# Swapping side chains on a minibinder

The target is a dinitrogenase iron-molybdenum cofactor biosynthesis domain-containing protein from Campylobacterales.

Target sequence: MNRIVFPTNENMSYLSKVESSFEESNYLTVLDVTGQNITEVKLIKNTHPHTSDDIIKECKENHFNVLILPNKENLPIEELKENGTSVFIATEHKNVLSTFSDFVQDKLIKVK

Starting binder: SMSEEEKEEKYEFADAIKEELKDLMNEGEGSIVELRILYETLEIVIEQVEEDEDLAEEYEEILSDVKELLKRYQ

Computed backbone of the complex, before any changes:
């Protein structure tokens, strides 16, 4: 089971739009996934982490394995990877479902 | 039984699914992954809303549209 997290502003489950900012969005939409199947969708209020260490701590404590968003700026990519969180680049202006579809079809770029 | 707030949420979610289906059709190529996920969700939601005949009919209509789109991948 993998946990995939998306920054979102809406409470529309996997139909919420993916936002650019991990720290500025209203919510985090979390998918619990087995293979290509979504077993659970969770909405978490964003804690608005202010530092790289806080971002890493948030992902580690919530066991986020994958973070998907359109813009990697200001994310501590190497430290997230070292702590078990891989970052992928989403296409702008798409919702969680469409972005997840791209992810399982290997269409998204993994940030290295 | 569902509250009025829950019913409103279910109608809003139905509208969001309809917009997603419209977008998939307008892009000229639907994703089978998205359609299968929507299908599974619709089956669950229909059971959740079965007490409300109007809401259940709304979701059954969407499910019928999803089934028709899925036939294109056969």
């Amino acid at each position: 089971m993998n946990r995939i997290v998306f920054p979102t502003n809406e409470n529309m489950s996997y139909l919420s739009k993916v936002e650019s900012s991990f720290e500025e969005s209203n919510y985090l939409t979390v998918l619990d996934v087995t293979g290509q199947n979504i077993t659970e969708v969770k909405l978490i209020k964003n804690t608005h982490p202010h530092t790289s260490d806080d971002i890493i701590k948030e992902c580690k404590e919530n066991h986020f394995n994958v973070l998907i968003l359109p813009n990697k700026e200001n994310l501590p990519i190497e430290e997230l990877k070292e702590n078990g969180t891989s970052v992928f680049i989403a296409t702008e202006h798409k919702n969680v479902l469409s972005t997840f579809s791209d992810f399982v079809q290997d269409k998204l770029i993994k940030v290295k | 039984s569902m509250s009025e707030e829950e019913k409103e949420e279910k109608y809003e979610f139905a509208d969001a699914i309809k917009e997603e289906l419209k977008d998939l059709m307008n892009e000229g190529e639907g994703s089978i992954v998205e359609l299968r996920i929507l299908y599974e969700t619709l089956e669950i939601v229909i059971e959740q809303v079965e007490e409300d005949e109007d809401l259940a009919e709304e979701y059954e209509e969407i499910l019928s549209d999803v089934k028709e789109l899925l036939k294109r991948y056969q």

Every structure here is predicted, and every binding outcome is computed from those models rather than measured.

## The faces of binder helices 1 and 2

Q: What does Ile17Met/Glu20Gln/Glu34Met do to the starting binder?

A: Predicted binding is greatly improved, and this design becomes the running best. On helix 1, Met17 keeps the contact with target Leu15, while Gln20 retains Leu15 and a hydrogen bond to target Asn95 and also reaches Leu97. On helix 2, Met34 gives up glutamate's hydrogen bonds to target Ser98 but still lies against Leu97, Ser98 and Ser101. Removing two charges beside the target's leucines probably makes this patch easier to bury, though no single swap can take the credit.

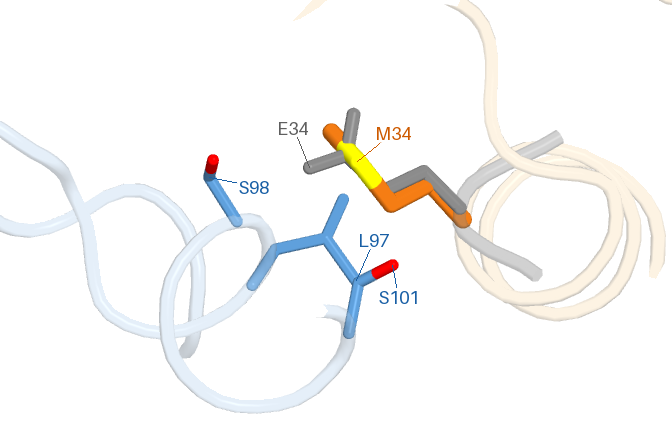
Glu34Met beside target Leu97, Ser98 and Ser101, with the old side chain gray, the new one orange and target residues blue. Throughout, dashed lines are the polar contacts of just the one model drawn; a bond that most other predictions lack is treated as absent in the text.

Q: With those swaps carried forward, how does Ser31Asp/Val33Gly/Met34Glu on helix 2 fare?

A: It is predicted to bind far more weakly. Asp31 gains hydrogen bonds to target Ser101 and Gln105, but Gly33 loses valine's contact with target Val104, and Glu34 returns a charge beside Leu97. The new bonds apparently cannot repay the lost nonpolar contact, and glycine may also loosen the helix.

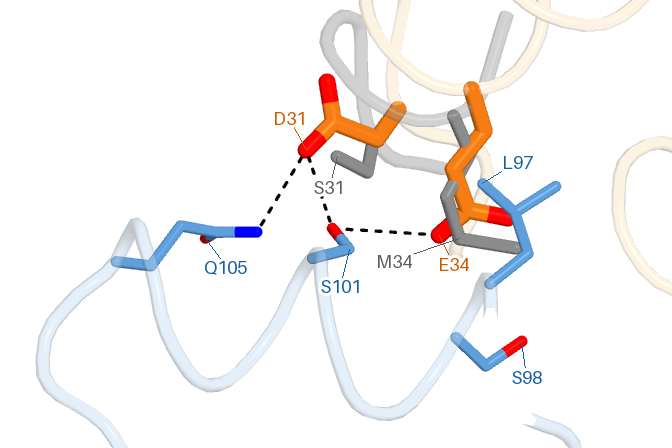
Met34Glu and Ser31Asp with target Leu97, Ser98, Ser101 and Gln105.

Q: What about Phe13Met/Ser31Lys/Val33Met, spread over both helices?

A: The combination is predicted to be strongly deleterious. The binder cannot be placed reliably, so its new contacts are unknown. In the running best, Phe13 rests against target Met12 and Leu15, and Val33 against target Val104; flexible methionines may fit those places less well.

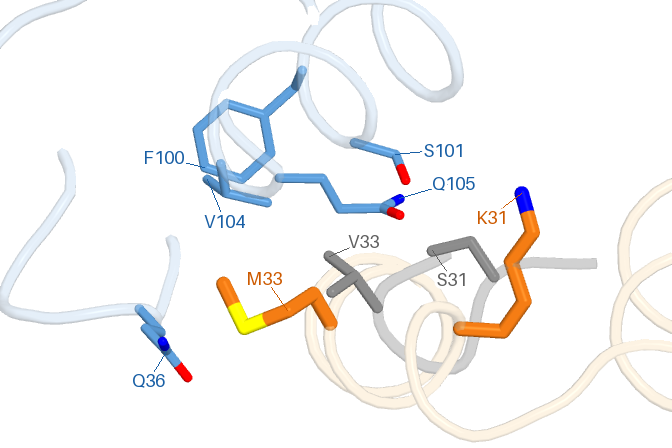
Val33Met and Ser31Lys near target Gln36, Ser101, Val104 and Gln105.

## Around target Tyr14 and Leu15

Q: How does the binder respond to Glu12Gln/Phe13Leu/Leu38Ser?

A: Predicted binding is sharply reduced. Gln12, like the glutamate, only grazes target Met12. Leu13 keeps Met12 but trades target Leu15 for Ser13. On helix 2, Ser38 hydrogen-bonds to target Tyr14, where leucine covered both Tyr14 and Leu97. Thinner hydrophobic cover is a likely cost.

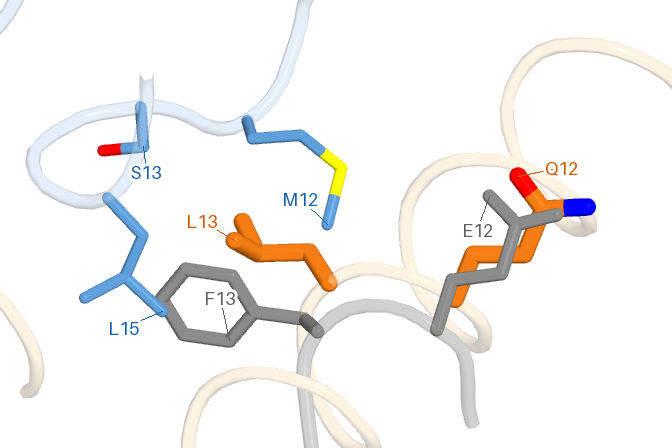
Phe13Leu and Glu12Gln with target Met12, Ser13 and Leu15.

Q: What follows from Phe13Ile/Ala16Phe/Thr41Ser?

A: This variant is predicted to bind much more weakly, and no dependable complex emerges. Binder Ala16 sits against target Leu15, where a ring may lack room. Thr41 both touches and hydrogen-bonds to target Tyr14; serine keeps the hydroxyl but lacks the methyl group.

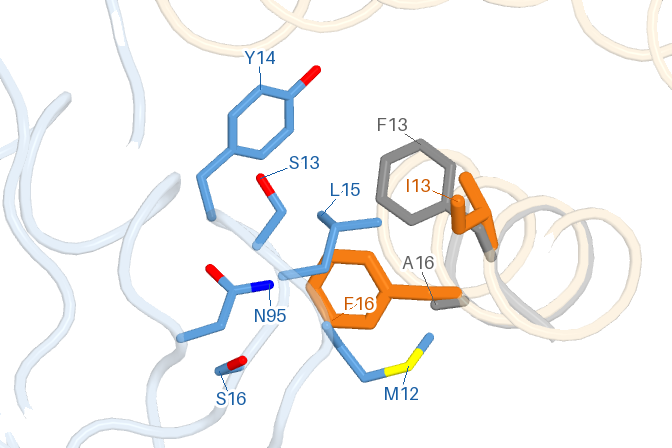
Phe13Ile and Ala16Phe, laid onto the earlier design's pose, near target Met12, Tyr14 and Leu15.

Q: Where does Phe13Tyr/Gln20Met/Ile37Thr lead?

A: Predicted binding is greatly reduced, and the binder shifts. Tyr13 keeps phenylalanine's partners, but Met20 loses target Leu15 and the bond to Asn95. Binder Ile37 nestles among target Tyr14, Ile38, Leu97 and Phe100, whereas Thr37 meets only Tyr14 and Val41. Threonine may be too small and polar for that pocket.

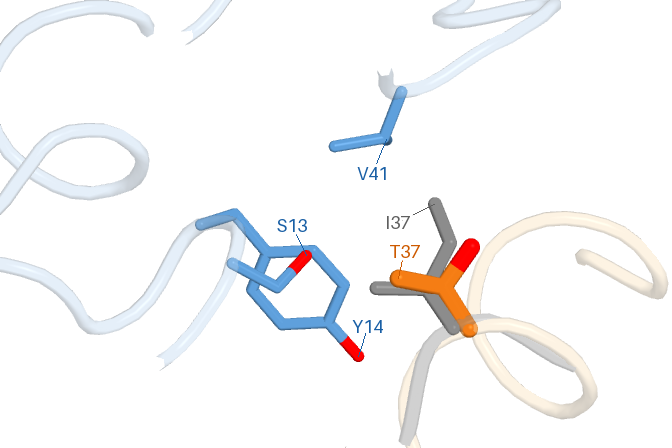
Ile37Thr with target Ser13, Tyr14 and Val41, the old binder laid onto the new pose.

Q: What happens when helix 2 takes Ser31Arg/Met34Phe/Leu38Val?

A: The swaps are predicted to be highly deleterious, leaving the binder's position uncertain. Its Met34 and Leu38 both touch target Leu97 in the running best, and a rigid ring together with a shorter, branched side chain could spoil that fit.

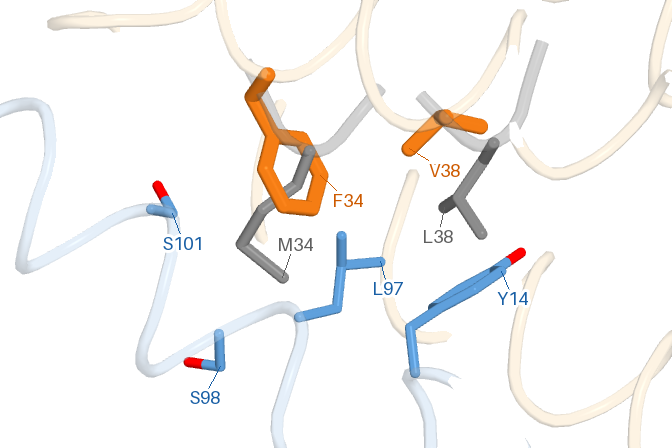
Met34Phe and Leu38Val with target Tyr14, Leu97, Ser98 and Ser101.

Q: And Met17Phe/Ile37Val/Thr41Val, in which every new side chain is nonpolar?

A: Predicted binding is reduced by a wide margin, with no trustworthy arrangement to inspect. Val41 cannot make threonine's hydrogen bond to target Tyr14, Val37 offers the pocket less bulk, and Phe17 might crowd target Leu15.

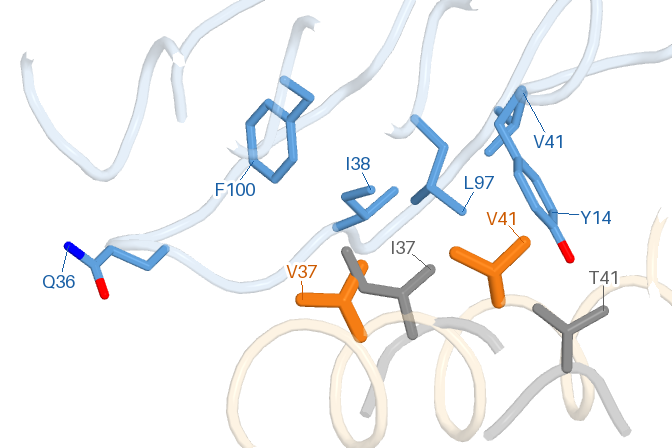
Ile37Val and Thr41Val with target Tyr14, Ile38, Leu97 and Phe100.

Q: How do the aromatic swaps Phe13Tyr/Gln20Phe/Met34Phe perform?

A: The design is predicted to bind far more weakly. Its placement is too uncertain to show why, although Phe20 cannot supply glutamine's hydrogen bond to target Asn95. Adding hydrophobic bulk does not seem to be enough.

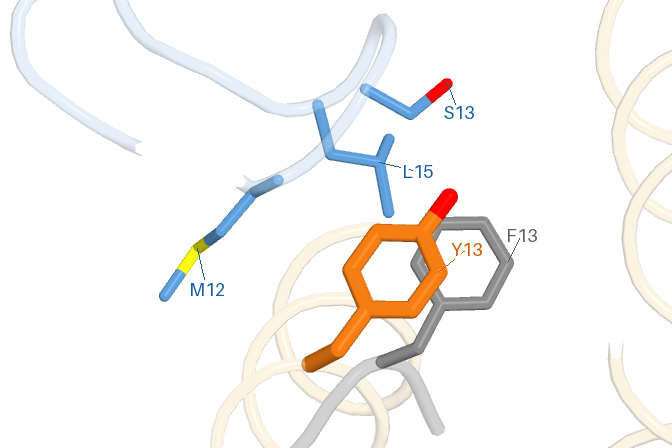
Phe13Tyr beside target Met12, Ser13 and Leu15.

## The rim of the interface and binder helix 3

Q: What comes of Glu9Tyr/Glu12Gln/Val33Thr?

A: The set is predicted to be beneficial and joins the running best. On helix 1, Glu9 has no stable partner, whereas Tyr9 lies against target Asn11 and Met12 and hydrogen-bonds to the Asn11 backbone. Gln12 now settles against Met12. On helix 2, Thr33 exchanges contact with target Val104 for a hydrogen bond to target Gln36. Wider coverage of the loop and new polar bonds plausibly help, but the trial does not separate them.

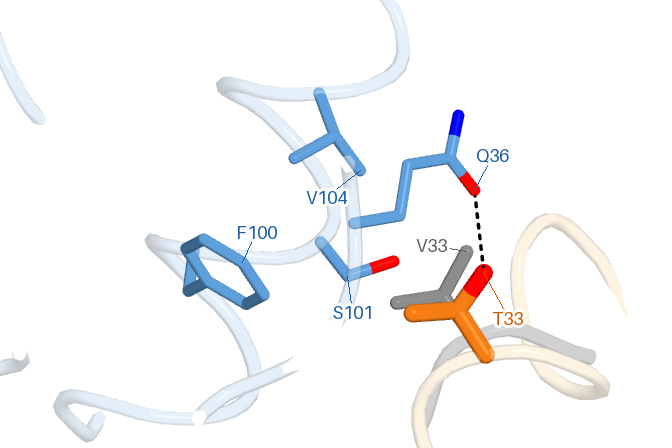
Val33Thr with target Gln36, Phe100, Ser101 and Val104.

Q: Starting from this design, what does Gln20Arg/Ala56Lys/Glu68Asp do?

A: Predicted binding is severely reduced, and the complex is poorly defined. Binder Ala56 and Glu68 lie on helix 3 without lasting target contacts. Suspicion therefore falls on Arg20, which would bring a charge beside target Leu15 and Leu97, though indirect effects from helix 3 remain possible.

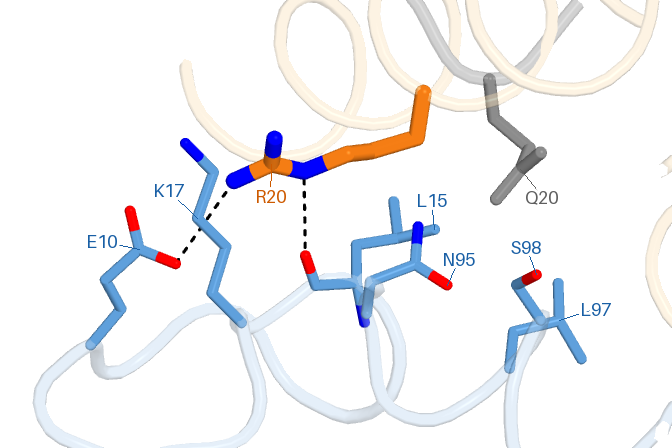
Gln20Arg near target Leu15, Lys17, Asn95 and Leu97.

## The pocket at target Phe100 and the adjoining strand

Q: How does helix 2 take to Met34Glu/Ile37Leu/Thr41Ile?

A: The variant is predicted to bind much more weakly. Glu34 hydrogen-bonds to target Ser98 but loses Ser101. Leu37 gains Ser101 while letting go of target Tyr14, which binder Leu38 also loses. Ile41 still touches Tyr14 but cannot hydrogen-bond to it. A looser hold on that tyrosine and the restored charge may both contribute.

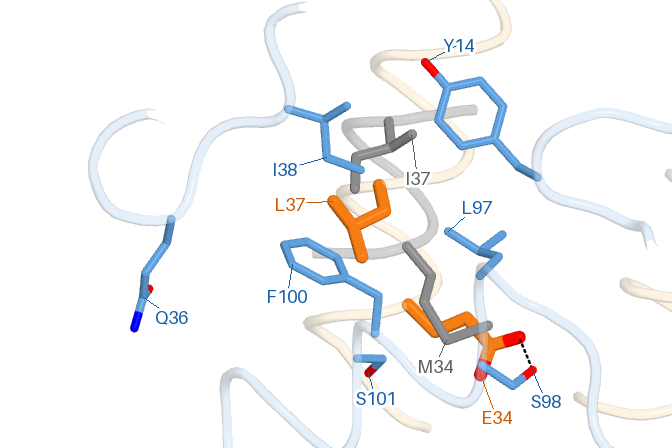
Ile37Leu and Met34Glu with target Tyr14, Ile38, Leu97, Ser98 and Phe100.

Q: What if Ile37Leu comes in different company, as Met17Thr/Ile37Leu/Ala56Lys?

A: This too is predicted to be strongly deleterious, now without a credible docking. Threonine may be too short to replace Met17 against target Leu15, and leucine's different branching may suit the pocket less than isoleucine's.

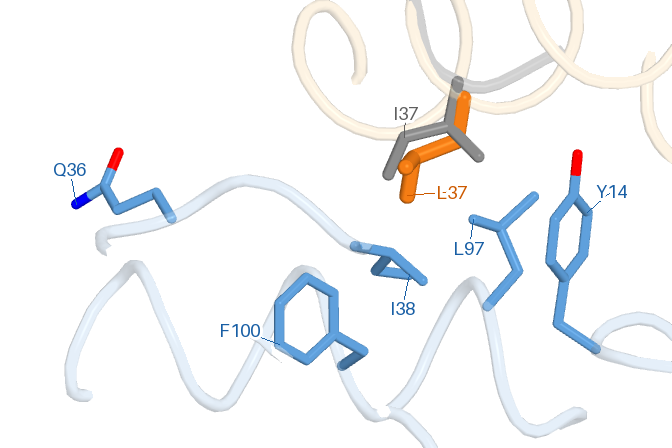
Ile37Leu among target Tyr14, Gln36, Ile38, Leu97 and Phe100.

Q: What is the effect of the smaller side chains in Gln12Ala/Phe13Leu/Ile37Val?

A: Predicted binding is greatly reduced. The new contacts cannot be read with confidence, but the swaps trim residues that cover target Met12, Leu15 and the pocket, so both helices probably lose purchase together.

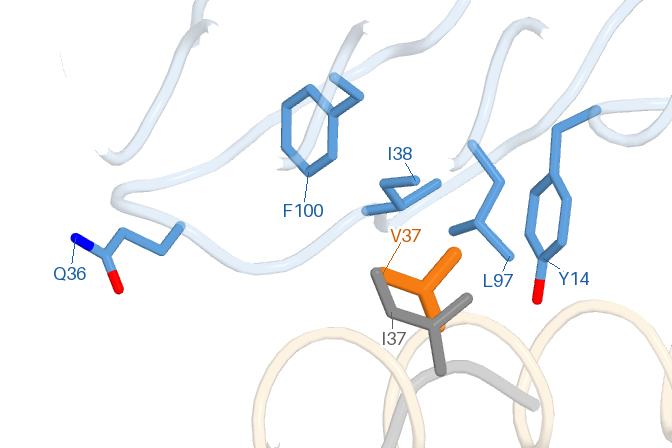
Ile37Val among target Tyr14, Gln36, Ile38, Leu97 and Phe100.

Q: How does Phe13His/Ala16Tyr/Arg36Leu compare with the running best?

A: It is predicted to bind far more weakly, with no settled orientation. In the running best, binder Arg36 hydrogen-bonds to target Asn37 and the backbone of Gln36, which a leucine side chain cannot do. The other swaps would bring polarity and bulk beside target Leu15.

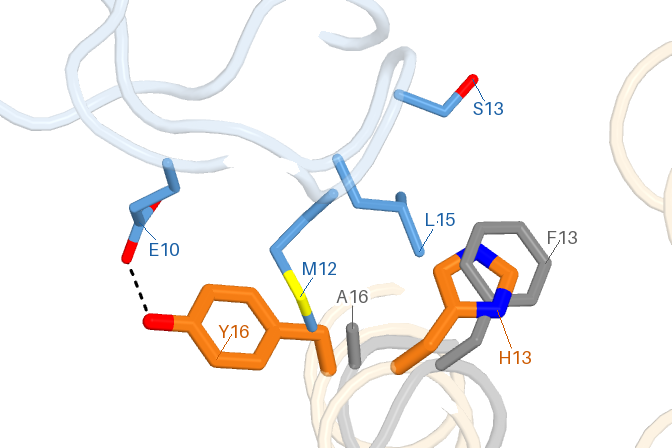
Phe13His and Ala16Tyr with target Glu10, Met12, Ser13 and Leu15.

Q: What about Arg36Ala/Leu38Lys/Thr41Leu, all on helix 2?

A: The effect is predicted to be severely deleterious, and the model offers no reliable contacts. The swaps remove the groups that bond to target Gln36, Asn37 and Tyr14. Lys38 would also put a charge where leucine meets Tyr14 and Leu97, probably a costly place to bury one.

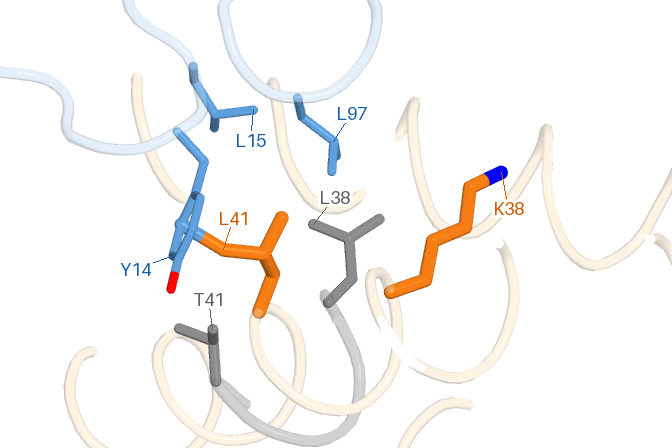
Thr41Leu and Leu38Lys with target Tyr14, Leu15 and Leu97.

Q: Where does Thr33Ala/Arg36Glu/Ile37Phe take the design?

A: Predicted binding is much reduced. Ala33 and Glu36 disengage, ending the hydrogen bonds to target Gln36 and Asn37. Phe37 keeps target Tyr14 and Ile38 but loses Leu97 and Phe100, suggesting that the larger ring cannot seat itself as isoleucine does.

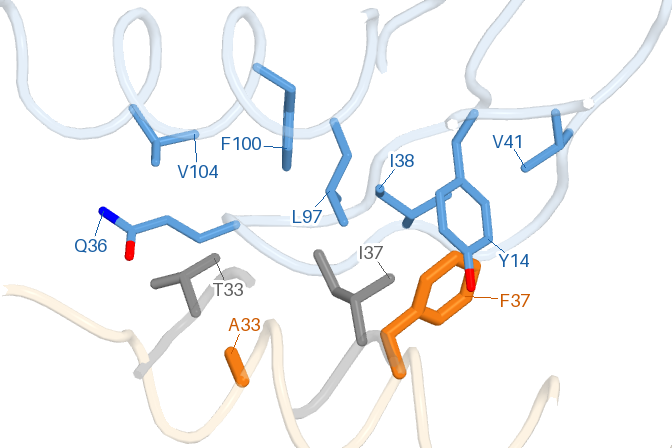
Ile37Phe and Thr33Ala with target Tyr14, Gln36, Ile38, Leu97 and Phe100.

## The target's Met12 loop and Leu97 helix

Q: What results from Ala16Lys/Gln20Asn/Gly30Lys?

A: The variant is predicted to bind more weakly. Lys16 keeps target Leu15, adds Met12 and forms a salt bridge with target Glu10. The shorter Asn20 retains Leu15 and the bond to target Asn95 but no longer reaches Leu97. Binder position 30, in a loop, still has no regular partner. Losing Leu97, or the loop's flexible glycine, may outweigh the salt bridge.

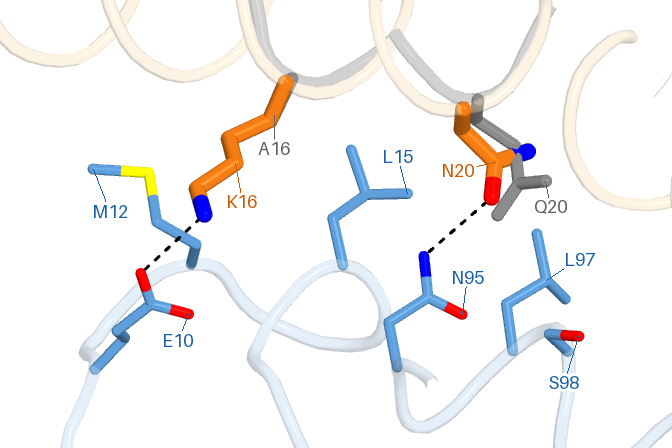
Gln20Asn and Ala16Lys with target Glu10, Met12, Leu15, Asn95 and Leu97.

Q: How does Tyr9Phe/Met17Leu/Met34Glu fare?

A: It is predicted to be strongly deleterious. Phe9 keeps target Met12 but loses Asn11, hydrogen bond included, while Leu17 preserves the contact with target Leu15. Glu34 again exchanges target Ser101 for a bond to Ser98, and binder Thr33 loses its bond to Gln36. Every return to Glu34 accompanies a large predicted loss, though always alongside other swaps.

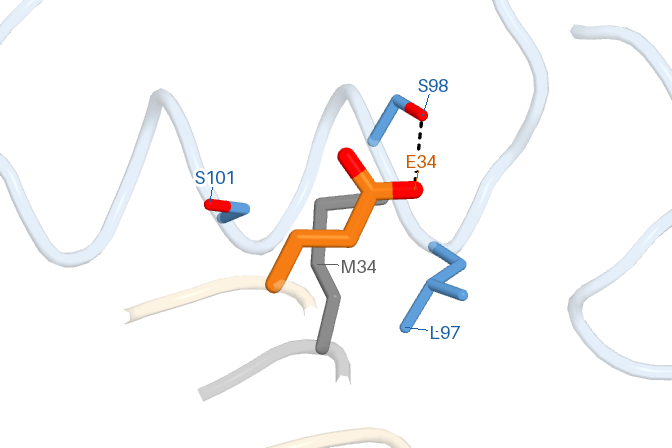
Met34Glu beside target Leu97, Ser98 and Ser101.

## The whole interface

The best design overall combines Ile17Met/Glu20Gln/Glu34Met with Glu9Tyr/Glu12Gln/Val33Thr. Its interface is modelled with confidence, and it is predicted to bind far more tightly than the starting binder.

Final binder: SMSEEEKEYKYQFADAMKEQLKDLMNEGEGSITMLRILYETLEIVIEQVEEDEDLAEEYEEILSDVKELLKRYQ

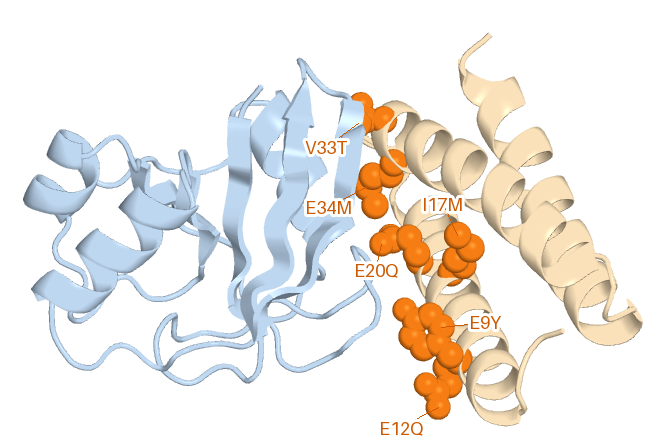
The final complex, with the target pale blue, the binder pale orange and side chains that differ from the start as orange spheres.

The predictions favor a closely fitted hydrophobic center bordered by hydrogen bonds. Because the swaps come in groups, each position's preference is an inference.

On binder helix 1, they favor Phe13, a small Ala16 and Met17 around target Leu15, with Tyr9 and Gln12 extending the cover over target Met12. Position 20 seems to need glutamine's combination of neutrality, length and polarity to touch target Leu97 while bonding to Asn95.

On helix 2, they favor a flexible, uncharged Met34 against the target helix, Ile37 in the pocket formed by target Tyr14, Ile38, Leu97 and Phe100, and a nonpolar Leu38 alongside. Binder Thr41 supplies a hydrogen bond to target Tyr14, while Thr33 and Arg36 between them engage target Gln36 and Asn37.

The predictions argue against charges at binder positions 20, 34 and 38, new aromatic rings at 16, 17, 20, 34 and 37, and replacing Phe13 or Ile37 even with close relatives. They also discourage giving up central hydrophobic contact in exchange for an extra hydrogen bond or salt bridge.